The target is a DUF1934 domain-containing protein from Pullulanibacillus, possibly a single domain of it: MESQITVDIRLKSEMKAADMPLERTLLHTKGLLNIKDDVYYLRYQEEVEGVGSAHHTIKIKGDEALILRRGPVALRQPLKLGESLEGTYKSPVGNMQTVTHMNKCLVNWQGSKKSGYFVLGYQLSMQGQAIGQFTLTFKLREAKQ

The starting binder is: PNNINDLFKGFLEFVFRKKRKGEPVYLKELKEYLLSKGFDKEFVSTIKVAFPPLYELLVKEKR

The two are predicted to dock like this:
């Protein structure tokens, strides 16, 4: 079945690297959630000070996901649970290769409550440099008005 | 050095060194460090857009 829901999004982004404290940021915004044949598409915009609008798409299907960002910077990062996959990060000053190894992919959507959460966890390397473990937690709730 | 790979290496070197010491990373100090390594001012000004996931998590703009 297919549906489209305007959602409030609370995104927690966490990074853990060896010998460093846990780093965390929080984003509260609105977006669109499309659900078709058990595929979840989450779309939202982020105004980045001094940069402009970034457009985000998160696609999740089973144990696979795709992180897309468009705007002044572009990112295409495929993710698959248990696998290392390459992505491309394009900026005005050059392109970088990313590599992810996804180790967490959770989807919990309660259609009757129009709320839920997504969790994506992955190790990230950029240009061959190990960065750390990233965990993205999207808490979603249908937006009213 | 005015390529994104060298900029990224400089960014990681400074930021991770500070974080491993438990110190905050301020944008002004990061920019000063990169300029001292020979990067152009205009190129350094792109740091916020060059590495957004890392910048948003690791770098503070005030102080």
């Amino acid at each position: 079945m297919e549906s489209q829901i305007t959602v409030d999004i609370r995104l927690k982004s966490e990074m853990k690297a060896a010998d460093m404290p846990l780093e965390r940021t929080l984003l509260h915004t609105k977006g669109l959630l499309n659900i078709k044949d058990d595929v979840y598409y989450l779309r939202y915009q982020e105004e980045v000070e001094g940069v402009g609008s970034a457009h985000h798409t998160i696609k999740i299907k089973g144990d696979e996901a795709l992180i897309l960002r468009r705007g002044p910077v572009a990112l295409r990062q495929p993710l698959k649970l248990g696998e290392s996959l390459e992505g491309t990060y394009k900026s005005p000053v050059g392109n970088m290769q990313t590599v992810t190894h996804m180790n967490k992919c959770l989807v919990n959507w309660q259609g009757s409550k129009k709320s839920g959460y997504f969790v994506l966890g992955y190790q990230l390397s950029m240009q061959g440099q190990a960065i750390g473990q990233f965990t993205l937690t999207f808490k979603l709730r249908e937006a009213k008005q | 050095p005015n390529n994104i790979n060298d900029l990224f290496k400089g960014f990681l070197e400074f930021v991770f060194r500070k974080k491993r010491k438990g110190e905050p990373v301020y944008l002004k100090e990061l920019k000063e460090y990169l300029l001292s390594k020979g990067f152009d001012k205009e190129f350094v000004s792109t740091i916020k857009v060059a590495f957004p996931p890392l910048y948003e998590l690791l770098v503070k703009e005030k102080r």

The site spans several strands and loops of the target. Binder helix 1 runs from target V93 and M96, past Q129 and I131, to M20 and E23. Binder helix 3 meets target V51, Y89 and V93 and continues toward M15, T25 and F134. All structures here are computed, and each effect comes from comparing predicted interfaces, not from a measurement. Mutations are always in the binder, and each design is made from and compared with the best one so far, called the reference.

N5D+A50T is predicted to improve binding. N5 only grazes target Q127, whereas D5 forms a hydrogen bond with it. T50 keeps the alanine's backbone hydrogen bond to target Y89, and its branched side chain also reaches target V93. Either gain could explain the result. This design becomes the reference.

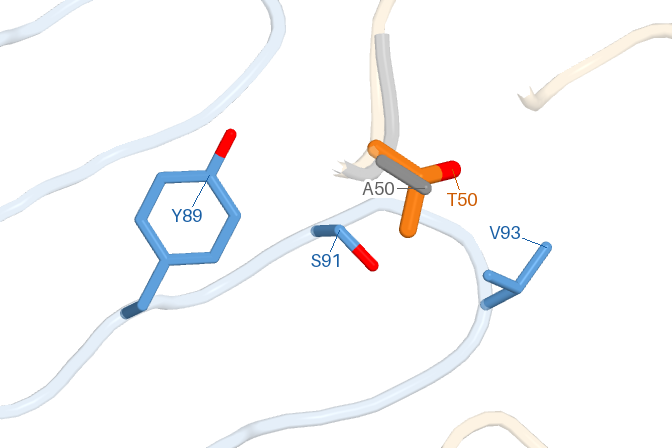
A50T beside target Y89, S91 and V93, with the old side chain in gray, the new one in orange and target residues in blue. Throughout, dashed lines are the polar contacts of just the one model drawn; the text counts only contacts that most of the models share.

F51R is strongly disfavored by the calculation, which can no longer place the binder reliably. F51 rests against target M96, a good nonpolar partner for an aromatic ring. Arginine probably pays heavily for bringing a charge into that setting.

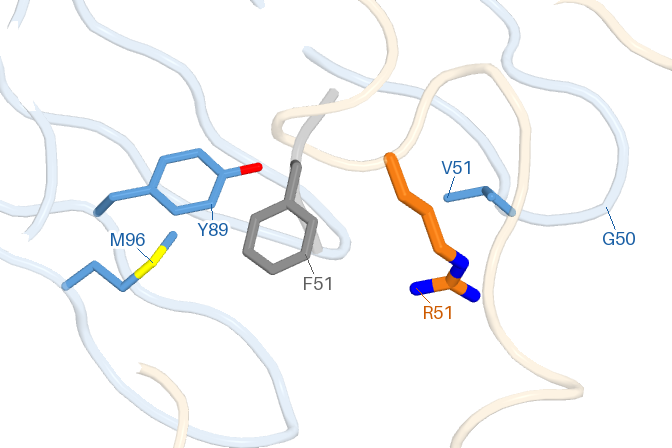
F51R, laid onto the reference pose, with target G50, V51, Y89 and M96.

F8G is predicted to impair binding severely, and no dependable complex emerges. F8 lies among target M96, M126, Q127, Q129 and I131. Glycine leaves nothing to cover this largely hydrophobic patch, and its flexibility may also weaken helix 1.

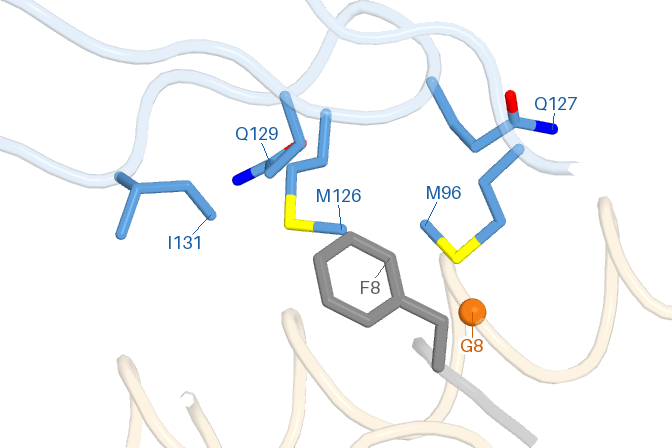
F8G with target M96, M126, Q127, Q129 and I131.

I4P+L57F is predicted to be harmful. P4 still meets target V93 and G94 but loses the isoleucine's reach to M96. F57 keeps the leucine's partners and adds target E14, while binder F16, K19 and R20 lose contact with target M15, E23 and D19, respectively. The proline may disturb helix 1, or the larger ring may displace it, and this pair cannot tell us which.

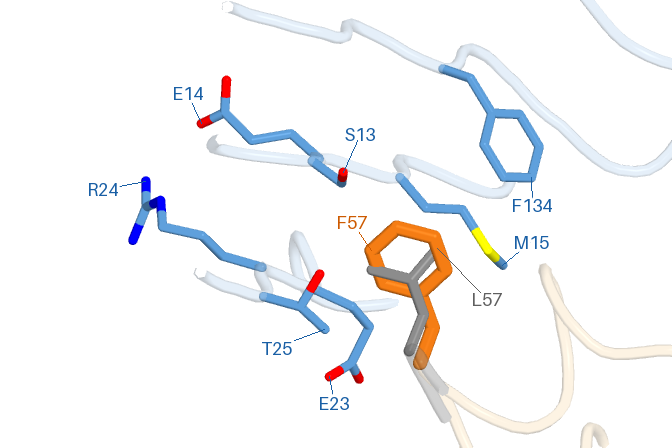
L57F with target S13, E14, M15, E23, R24, T25 and F134.

The calculation strongly disfavors F51N+E61D and leaves the binding mode uncertain. D61 retains the negative charge that E61 holds near target E49, so it is the milder change chemically. N51 replaces the ring against target M96 with a small polar amide. Given the result with arginine, position 51 is the likelier cause.

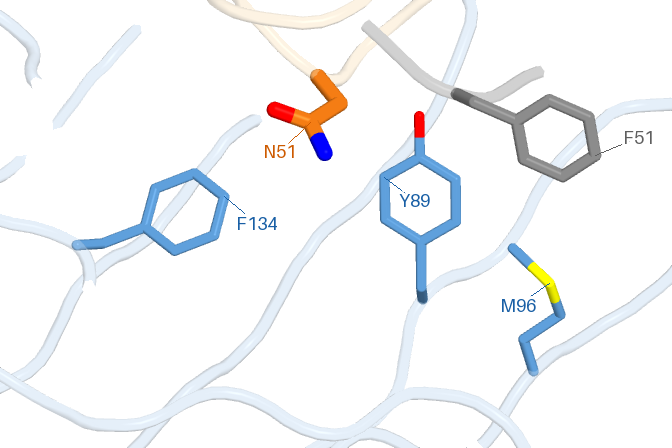
F51N, laid onto the reference pose, with target Y89, M96 and F134.

T46W+T50F is predicted to be harmless, with no clear gain, so the reference stays. Both aromatic residues keep the threonines' contact with target V93, and W46 extends to P92, but the backbone hydrogen bond from position 50 to target Y89 disappears. This loop seems to have room for bulk, although gains and losses may be cancelling.

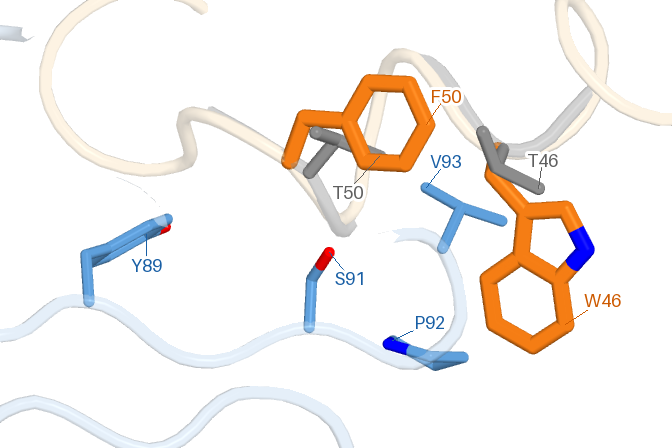
T46W and T50F with target Y89, S91, P92 and V93.

For F8Y+E56H, the prediction is a large impairment of binding, with no trustworthy arrangement of the chains. Y8 adds a hydroxyl to the ring that sits by target M96, M126 and I131, where it may lack room or a polar partner. H56 removes a charge that lies unfavorably near target E46 but also forms a salt bridge with R69. This design alone does not separate the two.

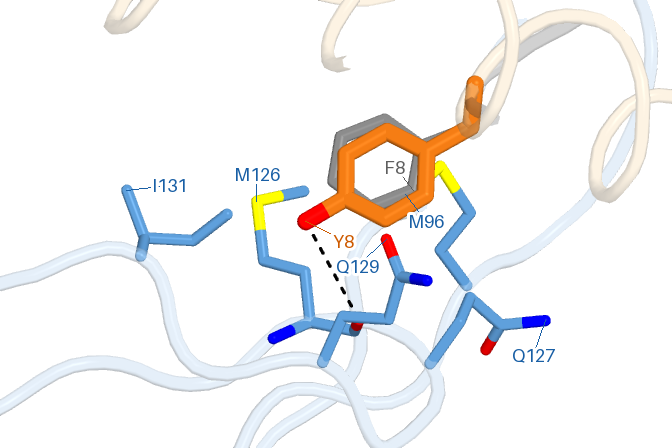
F8Y with target M96, M126, Q127, Q129 and I131.

K19S+L57I is predicted to be very harmful, and the binder's position becomes unclear. K19 lies along target M20 and forms a salt bridge with E23, which the short, neutral serine cannot reproduce. Isoleucine branches closer to the backbone than leucine and may fit less well between target M15, T25 and F134. Either mutation could be responsible.

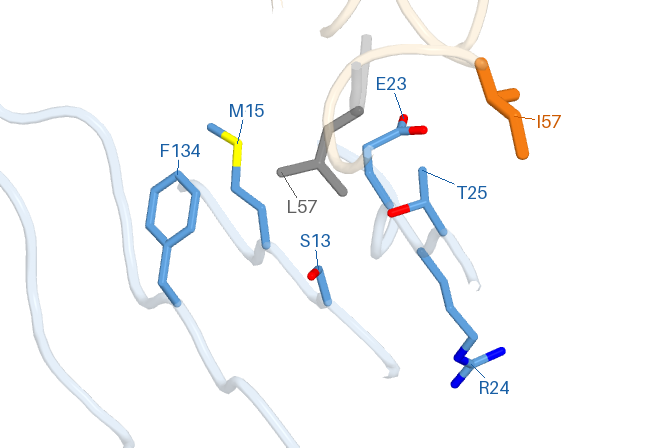
L57I, laid onto the reference pose, with target S13, M15, E23, R24, T25 and F134.

K19Y+V49L is heavily disfavored by the calculation, again without a reliable complex. L49 modestly enlarges a nonpolar side chain next to target V51. Y19 could in principle cover target M20, but it has no positive charge for E23. Losing that charge is what this design shares with the previous one.

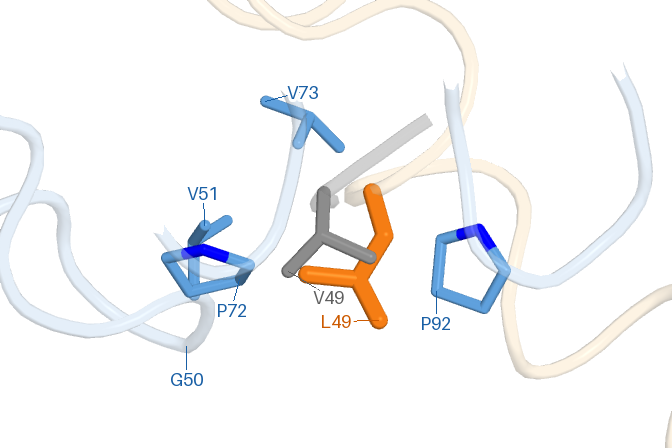
V49L with target G50, V51, P72, V73 and P92.

K19Q is predicted to impair binding sharply, leaving no well-defined docking. Glutamine is fairly long and can donate hydrogen bonds, yet it cannot replace the lysine here. This points to the salt bridge with target E23, and suggests that losing K19 is enough to explain both preceding results.

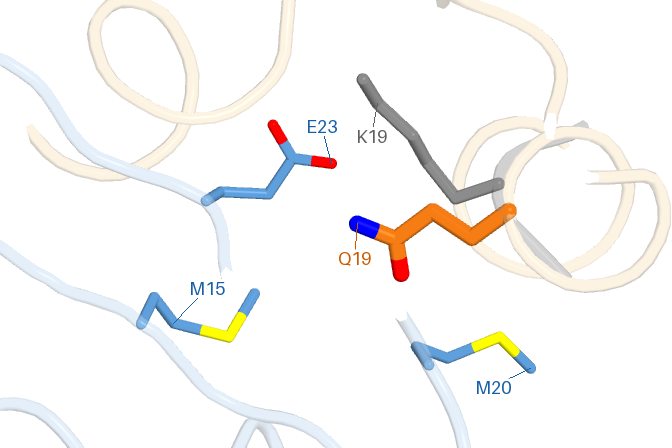
K19Q with target M15, M20 and E23.

The calculation is indifferent to F43I+V49Q, and neither mutation is kept. I43 still touches target V93, and Q49 still touches target V51. Binder T46 and L54 lose contact with target V93 and I131, respectively, at no evident net cost. Position 43 apparently needs no ring, and position 49 accepts a polar residue.

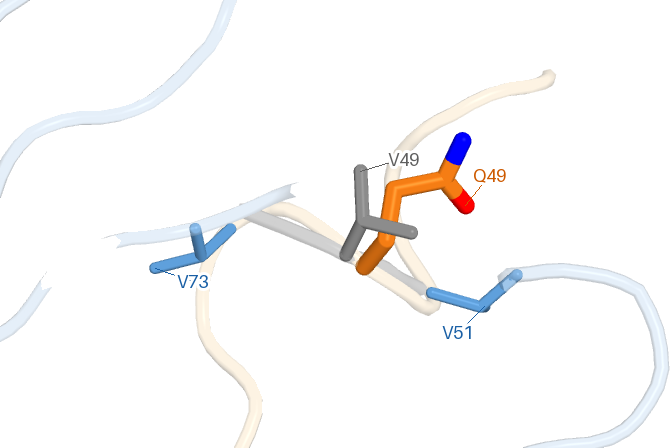
V49Q with target V51 and V73.

P52Y is predicted to improve binding greatly. The proline sits against target R69, V73 and Y89. The tyrosine keeps R69, trades the other two for target V48 and V51, and forms a hydrogen bond with target E46. Its long ring probably covers nonpolar surface that proline cannot reach. Binder E61 also no longer lies close to the like charge of target E49. This design is the new reference.

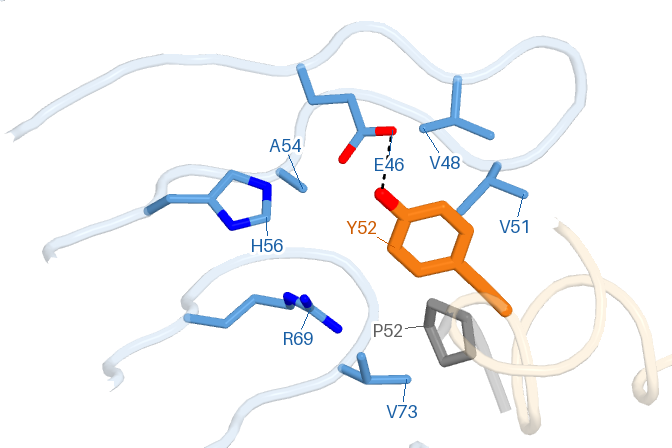
P52Y with target E46, V48, V51, A54, H56, R69 and V73.

V49L on its own is predicted to be harmless but no better, and is not carried forward. Leucine keeps target V51, adds V73 and P92, and makes a backbone hydrogen bond to Y89. Meanwhile binder T50 loses its bond to Y89, and binder Y52 loses target V51, so the contacts seem partly to be redistributed. This tolerance further implicates K19Y in the earlier pair.

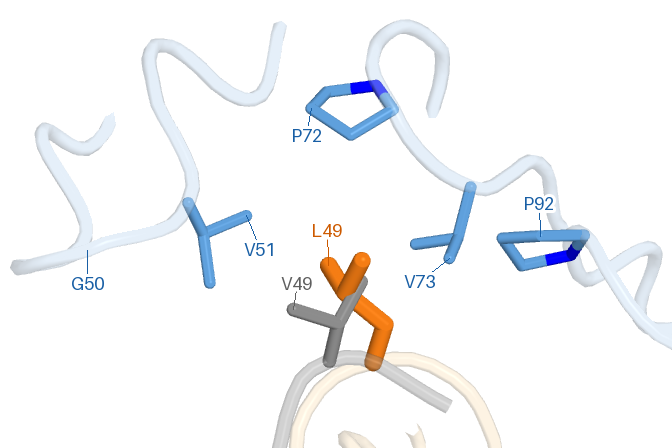
V49L with target G50, V51, P72, V73 and P92.

E56D leaves predicted binding essentially unchanged. Aspartate is shorter than glutamate, but its negative charge still lies near target E46, so the local chemistry is much the same.

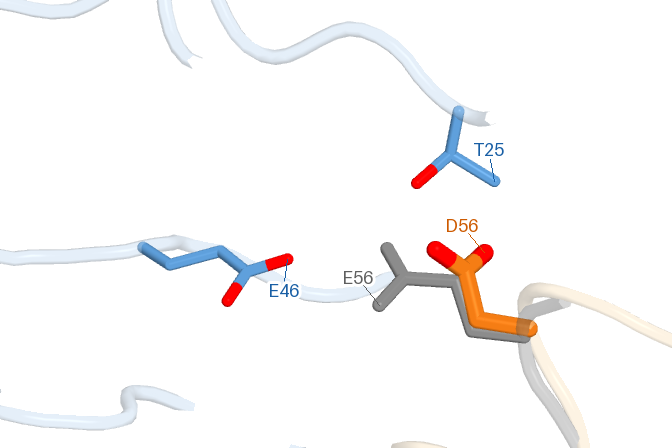
E56D with target T25 and E46.

K48A is disfavored by the calculation. The lysine lies along target V51 and forms a hydrogen bond with the backbone of target E49. Alanine loses that bond and only brushes V51, and a new contact between binder V49 and target P72 does not compensate. Both the length and the polar tip of lysine are probably useful.

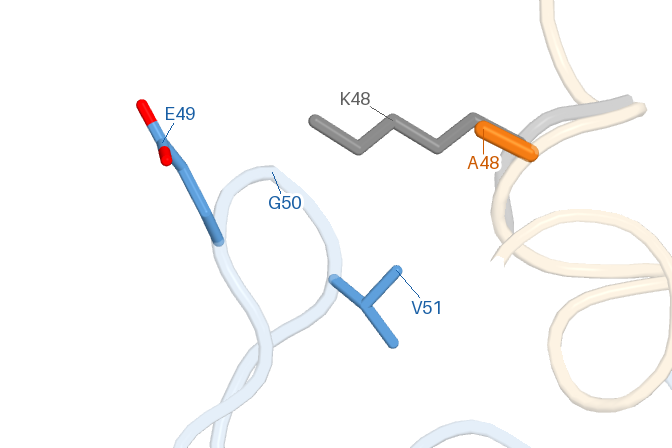
K48A with target E49, G50 and V51.

K48N+L58Y is predicted to be highly harmful. N48 bonds to the backbone of target G50 instead of E49 and gives up V51. Y58 adds target M20 to the leucine's partners, M15 and E23, while binder F16 loses target M15 and I131 and binder K19 loses its close packing with E23. The tyrosine may be crowding helix 1 away, although shortening K48 probably contributes too.

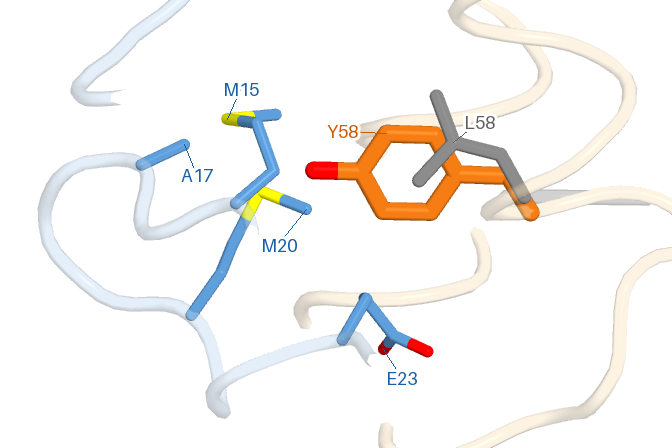
L58Y with target M15, A17, M20 and E23.

E56H alone is predicted to be neutral, so the reference stands. Histidine removes the like-charge pairing with target E46 and touches T25, while binder Y52 loses target V51. The repulsion may simply be weak. This result makes F8Y the likelier cause of the loss in F8Y+E56H, though the reference has gained Y52 since then.

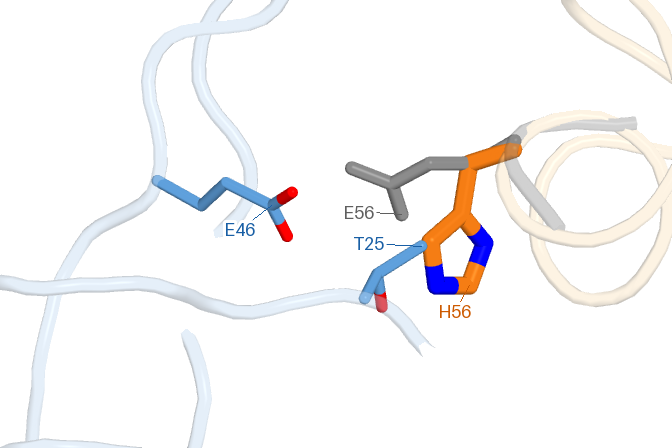
E56H with target T25 and E46.

F8L+L57F is favored by the calculation and becomes the reference. L8 keeps target M96 and M126 and touches Q127, but gives up Q129 and I131. F57 keeps target E23, T25 and F134, loses R24, and adds S13, E14 and M15 relative to the current reference. Binder L54 also shifts from target F134 to M126. The broader ring is a plausible source of the gain, but neither mutation is tested alone. Its acceptance here casts suspicion on I4P in the earlier pair, unless F57 depends on L8 or Y52.

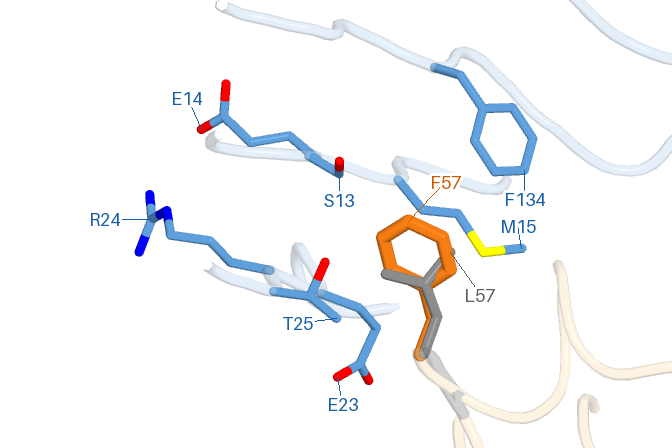
L57F with target S13, E14, M15, E23, R24, T25 and F134.

That design is the best overall. It carries N5D+F8L+A50T+P52Y+L57F, has a confidently modelled interface, and is strongly favored over the start by the calculation.

Its sequence is: PNNIDDLLKGFLEFVFRKKRKGEPVYLKELKEYLLSKGFDKEFVSTIKVTFYPLYEFLVKEKR

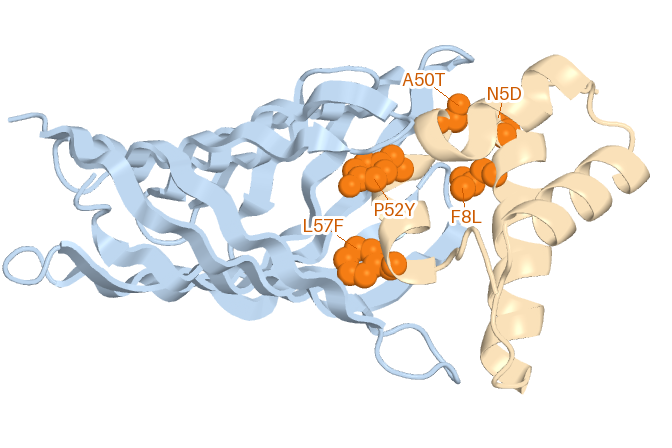
The whole final complex, with the target in pale blue, the binder in pale orange and side chains that differ from the start as orange spheres.

Against this target, the predictions favor nonpolar side chains around target M96 and M126: phenylalanine at binder position 51, and leucine or phenylalanine at 8. Glycine at 8 and arginine at 51 are strongly disfavored, and tyrosine at 8 and asparagine at 51 are suspect. Lysine is preferred at 19, for its salt bridge to target E23, and at 48, where it reaches the backbone of target E49. Neutral replacements are best avoided at both.

Tyrosine at binder position 52 gives the clearest predicted gain. Its hydrogen bond to target E46 is absent from the final model, so its fit beside target V48 and V51 may matter more. Phenylalanine at 57, over target M15, T25 and F134, is favored together with L8, as is the pairing of D5 and T50. Binder positions 43, 46, 49, 50 and 56 tolerate the alternatives tried, at least in some combinations. Proline at 4 and tyrosine at 58 call for caution, since each appears only in a disfavored pair that loosens the contacts of helix 1.